Engineer: The surface to cover is an exposed strand and the helices and loops around it, on a universal stress protein from Chlorobiaceae. The binder is a 75-residue minibinder.

Target sequence: MKRGKKTILCPVDFSPGSEELLQYCSDMYGEDAEIIVLHAANPDTADREMQMKECLHIFSRYSDRLSIHHCEVRFALEYGPAWSVITGFAKKHAVDLIVIGSHGATGLTRLLVGSTAEKVMRQAPCAVMVLRLPEYRSPGIEASRAG

Starting binder: ELFIIFENAKGRPLIFAVKGPDQLIPILPALKKVVKNDPKKLKQIKELESEMSKRPPSQWDMKKLVEQFNQILNQ

The two are predicted to dock like this:
């Protein structure tokens, strides 16, 4: 029987928006696709073993805190510049869709996607979906934003 | 590069970036899921999909198709 399941790549940078992005992917695609959660780690780190342990801890937390158990989800860690890791991984694993997050000002017709998302859209071997993520503030700043 | 830009059911902007038919085809199921609770939009997407199937993907007018998807999704 032909393997009909789609492969969705969900790159995360462990920022506050990463959980929203992964939850969106699982809600939208989880019944029909395998989801690969990919982190592109800094290749210049002095201690890759420590970085791997930290990444695995964060991945475990995502699995515990999110409603993703109905989904086929895999976690992956690669080293290198984010855009290169993302596009290379998508090619190597025949990914059908990259779902990547961005930040942007509300109400703009031009989406501010950041340099990683822009490079991924330009270089990807597959379709790219960009989900605009909410603005995040440092802990301890309690500002009410109009609009 | 062509863009389909619309808001999902939660009001979040979405952008699908496609460079040709090979990248449009895999996102069609996702587009249908986004509008699954809007019978009019779902019917319109399925009708457009049916019209697309009358030609091989190499003959699709990608700019016109993306414009049509944007019209449907942004109603």
């Amino acid at each position: 029987m032909k393997r009909g399941k789609k492969t969705i790549l969900c790159p995360v940078d462990f920022s506050p928006g990463s959980e929203e992005l992964l939850q969106y992917c699982s809600d939208m695609y989880g019944e029909d696709a395998e989801i690969i959660v990919l982190h592109a780690a800094n290749p210049d780190t002095a201690d890759r073993e420590m970085q791997m342990k930290e990444c695995l801890h964060i991945f475990s937390r995502y699995s515990d805190r999110l409603s993703i158990h109905h989904c086929e989800v895999r976690f992956a860690l690669e080293y290198g510049p984010a855009w290169s890791v993302i596009t290379g991984f998508a090619k190597k694993h025949a990914v059908d869709l990259i779902v990547i997050g961005s930040h942007g000002a509300t109400g703009l017709t031009r989406l501010l996607v950041g340099s990683t998302a822009e490079k991924v859209m330009r270089q990807a071997p597959c379709a790219v979906m960009v989900l605009r993520l909410p603005e995040y503030r440092s802990p301890g700043i309690e500002a009410s934003r109009a609009g | 590069e062509l863009f389909i830009i619309f808001e999902n059911a939660k009001g979040r902007p979405l952008i699908f970036a496609v460079k040709g038919p090979d990248q449009l085809i895999p996102i069609l199921p996702a587009l249908k899921k986004v509008v699954k609770n809007d019978p009019k939009k779902l019917k319109q997407i399925k009708e457009l999909e049916s019209e697309m199937s009358k030609r091989p993907p190499s003959q699709w007018d990608m700019k016109k198709l993306v414009e049509q998807f944007n019209q449907i999704l942004n109603q």

How do they fit together?

Analyst: The binder's second strand pairs with the target's, with backbone hydrogen bonds from binder P13, I15 and A17 to target R132, V130 and V128. Its first helix covers target M28, Y29, C126 and A127. All structures and effects on binding here are computed, not measured. Each variant is compared with the template, the best design so far.

Engineer: What does R12→F do, on the binder's second strand?

Analyst: It scores about level with the template, so R12 stays. Arginine forms a salt bridge with target E20 and rests against L131 and P134. Phenylalanine keeps the packing without the bridge, while binder K33 picks up target Y29.

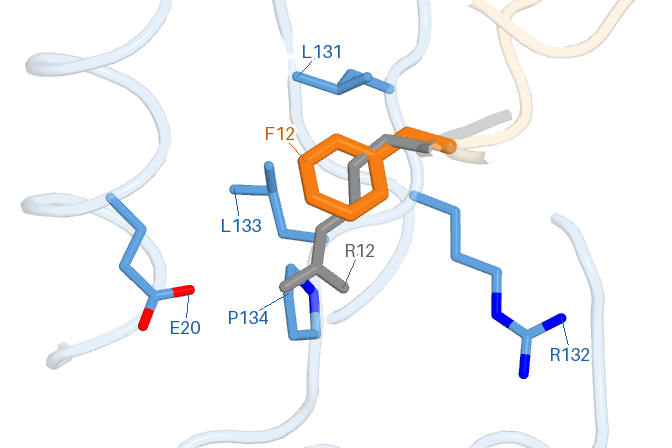
R12→F beside target E20, L131, R132 and P134, with the old side chain gray, the new one orange and target residues blue. In every panel, a dashed line is a polar contact in that particular model; the discussion ignores those that don't recur across predictions.

Engineer: And L14→E, on the same strand?

Analyst: A large predicted loss. Leucine lies against target Y24 and L131, whereas the glutamate variant cannot be placed reliably. Burying a charge on this hydrophobic patch is probably costly.

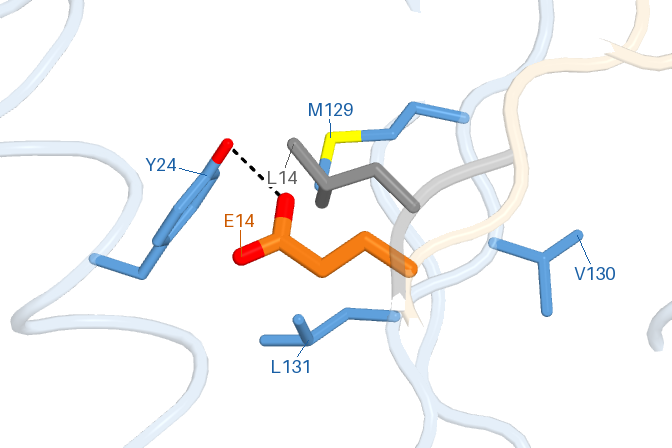
L14→E with target Y24, M129, V130 and L131.

Engineer: What about L14→V?

Analyst: It outperforms in silico and becomes the template. Valine trades leucine's contacts with target Y24 and L131 for M129. It is still hydrophobic, and its beta-branched shape favors strands, which may steady the pairing.

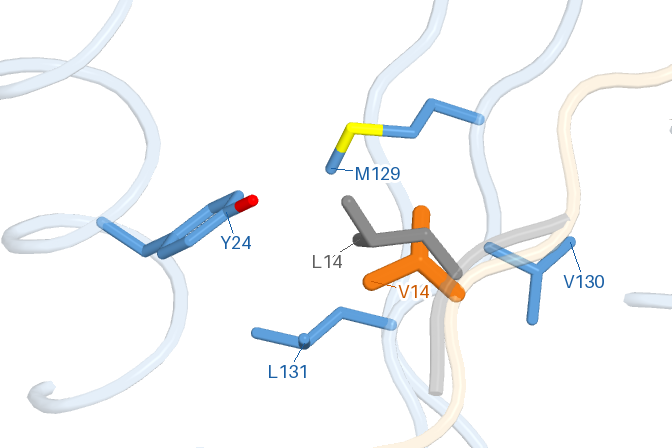
L14→V with target Y24, M129, V130 and L131.

Engineer: How does Q23→V fare, in the binder's first helix?

Analyst: It is expected to hurt badly. Glutamine sits against target C126 and A127, and with valine no dependable pose emerges. A short, branched side chain may suit neither the helix nor this target loop.

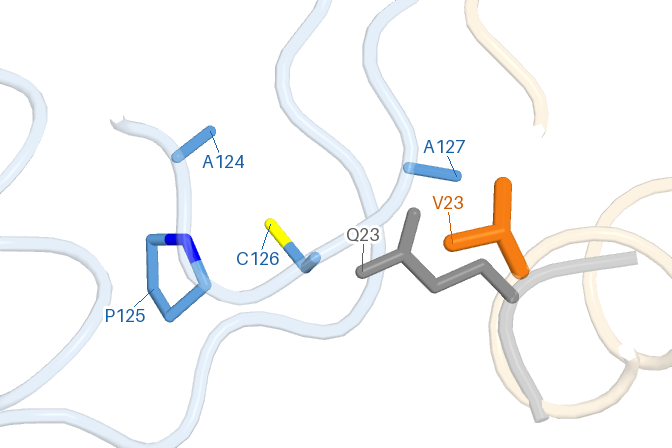
Q23→V, laid onto the template's pose, near target A124, P125, C126 and A127.

Engineer: And F3→Y, in the first strand?

Analyst: Predicted binding is essentially unchanged, and F3 stays. Phenylalanine only grazes target M121. Tyrosine settles against target L111, but binder K19 loses its hydrogen bond to the backbone of target R122, so the changes may cancel.

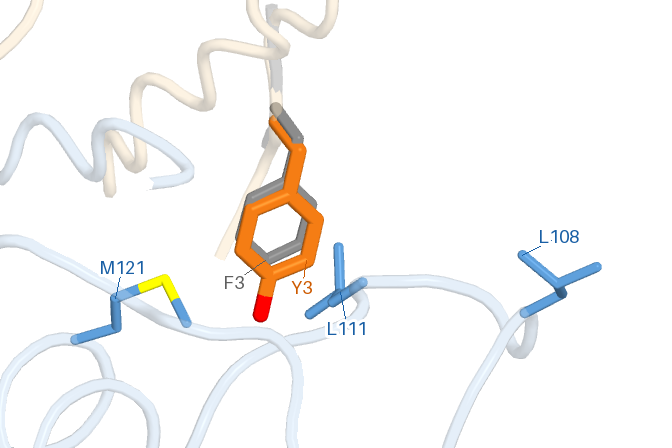
F3→Y among target L108, L111 and M121.

Engineer: What about E1→A, at the binder's N-terminus?

Analyst: It makes no real difference in silico and is not kept. Glutamate just brushes target M121 and R122, and alanine has no lasting contact, so this position seems to contribute little.

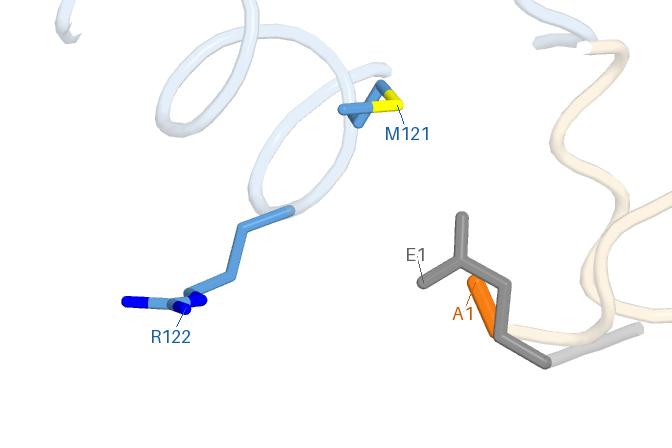
E1→A near target M121 and R122.

Engineer: What happens with N8→S, in the first strand?

Analyst: It scores far below the template. Asparagine leans on target Y24, while the serine variant has no trustworthy pose. Serine may be too short to reach the ring.

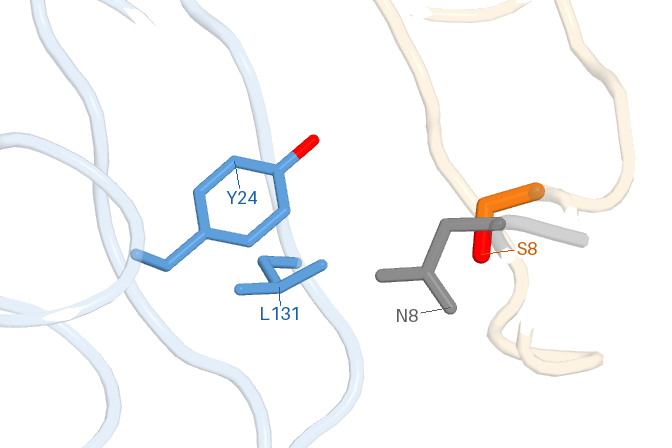
N8→S beside target Y24 and L131.

Engineer: And R12→N?

Analyst: That is a poorer predicted binder. Arginine's salt bridge and packing give way to glancing contacts with target E20, L131, R132 and P134. Asparagine has no charge and probably too little reach to compensate.

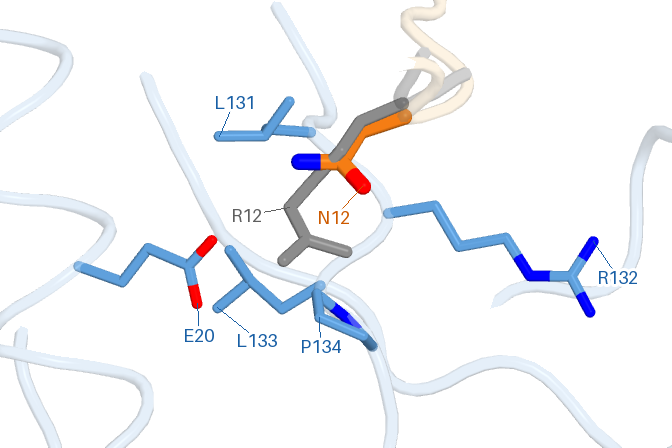
R12→N with target E20, L131, R132 and P134.

Engineer: How about F16→I, in the second strand?

Analyst: A predicted gain, so it joins L14→V in the template. Both side chains press against target M129, but with isoleucine the backbone of binder P26 also hydrogen-bonds to target Y29. A smaller, strand-favoring residue may let the binder's helix settle closer.

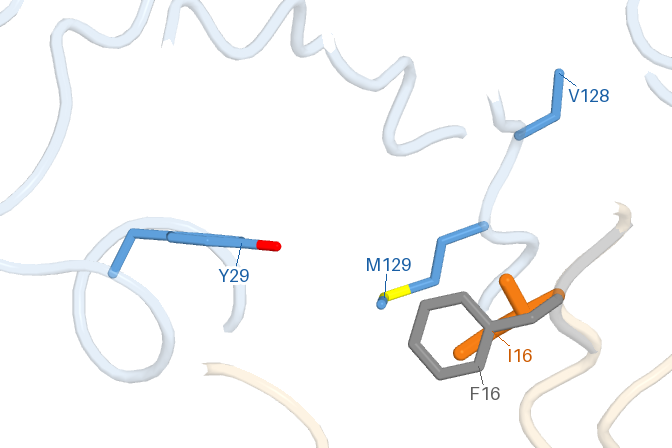
F16→I beside target Y29, V128 and M129.

Engineer: What does N8→I do?

Analyst: It underperforms badly in silico. Asparagine's contact with target Y24 disappears, isoleucine finds no stable partner, and binder R12 comes off target P134. Since serine also fares poorly, the shape or polarity of the amide probably matters.

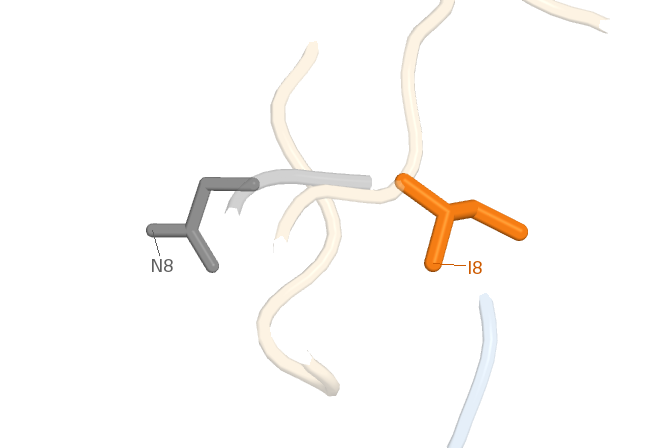
N8→I, with the old binder laid onto the new pose and no target residue close enough to draw.

Engineer: And I27→K, in the first helix?

Analyst: Expect it to hurt greatly. Isoleucine makes only light contact with target Y29, L97 and A127, yet lysine leaves the binding pose uncertain. Those largely nonpolar neighbors probably offer a charge little compensation for lost water.

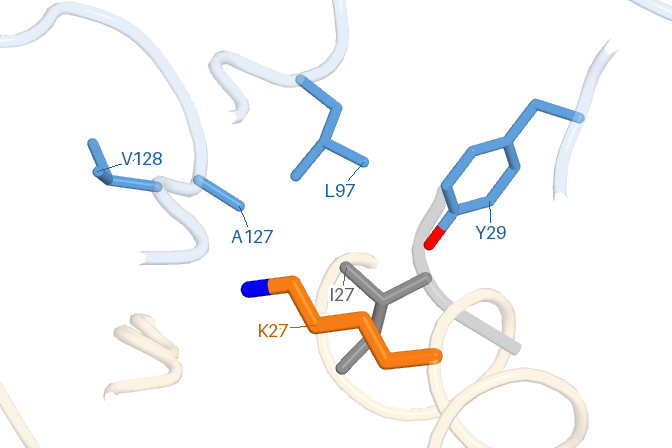
I27→K among target Y29, L97, A127 and V128.

Engineer: What does R12→F do on the present template?

Analyst: Here it is a large predicted loss, although it is neutral on the starting binder. The ring lies against target E20, L131 and P134 without arginine's salt bridge. Binder K10 bridges to E20 instead and F3 meets target M121, while binder K19 loses its bond to the target's R122 backbone. These shifts do not clearly explain the size of the drop, but the same edit evidently behaves differently alongside L14→V + F16→I.

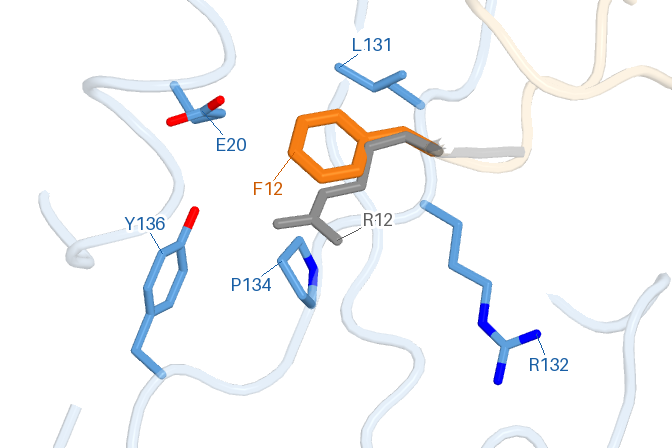
R12→F with target E20, L131, R132, P134 and Y136.

Engineer: How does Q23→M compare?

Analyst: It scores far below the template. Methionine keeps glutamine's contacts with target C126 and A127, and binder F3 gains target M121, so the contacts do not explain the result. Both methionine and valine lack the polar amide, which may be what this site prefers.

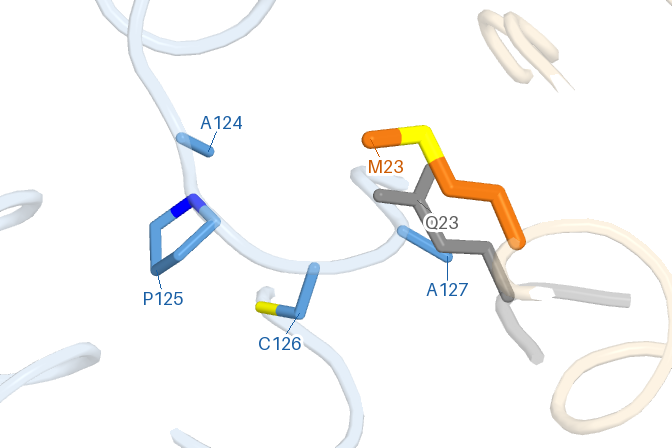
Q23→M beside target A124, P125, C126 and A127.

Engineer: And A30→R, further along that helix?

Analyst: A much poorer predicted binder. Alanine nestles against target M28 and Y29. Arginine keeps Y29 and adds a salt bridge to target D32, but gives up M28, and binder P26 loses its hydrogen bond to Y29. The extra bulk probably disturbs a close fit worth more than the new bridge.

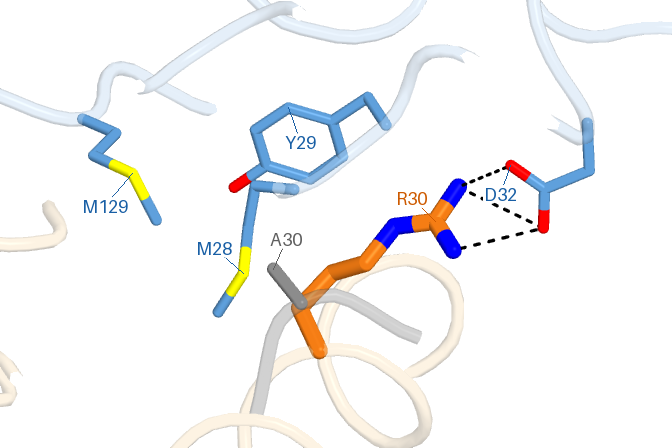
A30→R with target M28, Y29, D32 and M129.

Engineer: What about R12→H?

Analyst: It underperforms in silico. Histidine hydrogen-bonds to target E20 and touches both it and P134, but lacks arginine's salt bridge and L131 contact. A shorter, mostly neutral side chain seems only a partial substitute.

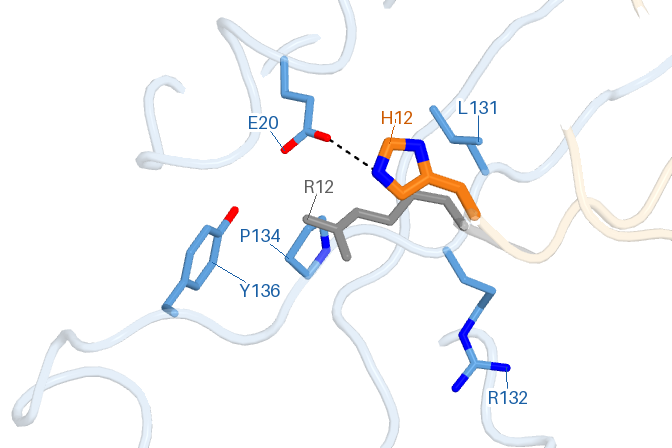
R12→H with target E20, L131, R132, P134 and Y136.

Engineer: And I27→R?

Analyst: The predicted loss is large. Isoleucine's faint contacts with target Y29, L97 and A127 give way to a complex that cannot be modelled with confidence. As with lysine, a long, charged side chain appears ill suited to this nonpolar spot.

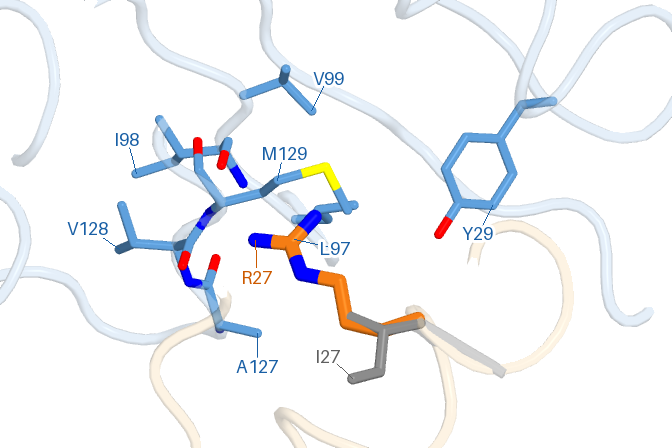
I27→R, laid onto the template's pose, near target Y29, L97, A127 and M129.

Engineer: What does K33→D do, in the first helix?

Analyst: It is expected to help greatly, and it enters the template. Before the edit, lysine hydrogen-bonds to the backbone of target D27 and rests on M28. Aspartate keeps only the M28 contact, so the contacts do not account for the gain. Removing a positive charge from a lysine-rich stretch of the binder might contribute.

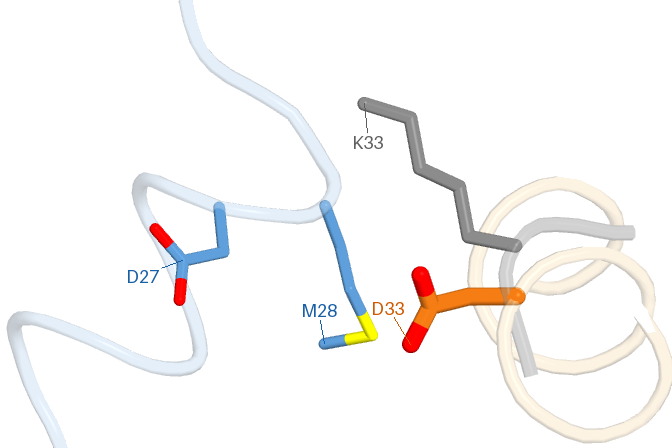
K33→D beside target D27 and M28.

Engineer: And D33→Y?

Analyst: It scores on a par with the template, so D33 stays. Tyrosine extends the contact from target M28 to Y24 and D27. Binder N8 gains a hydrogen bond to Y24, while binder R12 loses target L131. Since such different residues tie, being rid of lysine may matter more than gaining a negative charge.

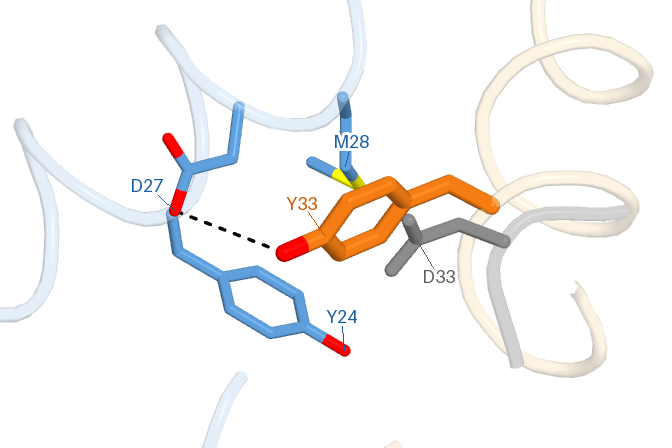
D33→Y with target Y24, D27 and M28.

Engineer: How does I15→E fare, in the second strand?

Analyst: It underperforms by a wide margin in silico. The backbone hydrogen bond to target V130 survives, and glutamate adds a salt bridge to target R132, so no lost contact explains it. Partly burying a charge and giving up a good strand former may cost more than the bridge returns.

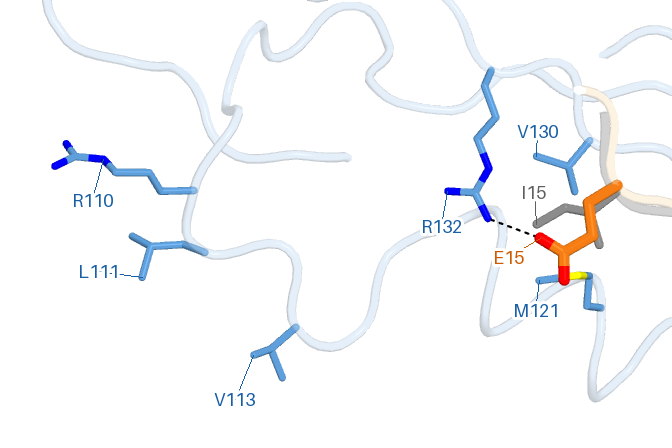
I15→E among target R110, L111, V113, M121, V130 and R132.

Engineer: Which design comes out best overall?

Analyst: The one carrying L14→V + F16→I + K33→D. It is a far better predicted binder than the start, and its interface is modelled with confidence.

Its sequence is: ELFIIFENAKGRPVIIAVKGPDQLIPILPALKDVVKNDPKKLKQIKELESEMSKRPPSQWDMKKLVEQFNQILNQ

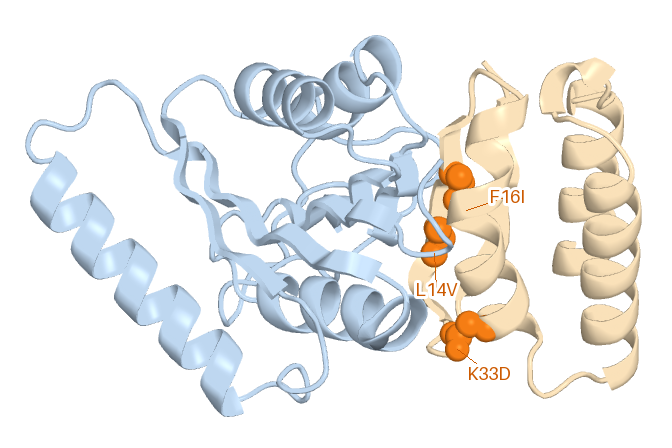
The whole final complex, with the target pale blue, the binder pale orange and the side chains that differ from the start as orange spheres.

Engineer: So what does this target want from a binder?

Analyst: The predictions favor a paired strand, with the backbones of binder P13, I15 and A17 bonded to target R132, V130 and V128. Along it they prefer beta-branched hydrophobic residues: V14 and I16 against target M129, with I15 between them. With that strand in place, arginine is the best residue tried at binder position 12, where it reaches target E20 and lies along L131 and P134.

Around the strand, they favor keeping the binder's amides, N8 by target Y24 and Q23 by target C126 and A127. Binder K19 and P26 add modelled hydrogen bonds, though neither is varied here. Against target M28, the binder's helix does best with a small alanine at 30, and with aspartate or tyrosine in place of lysine at 33.

They disfavor glutamate at binder positions 14 and 15, long positive side chains at 27 and 30, and the nonpolar replacements tried at 8 and 23. An added salt bridge is not enough to justify an edit, since those made from positions 15 and 30 both come with large predicted losses.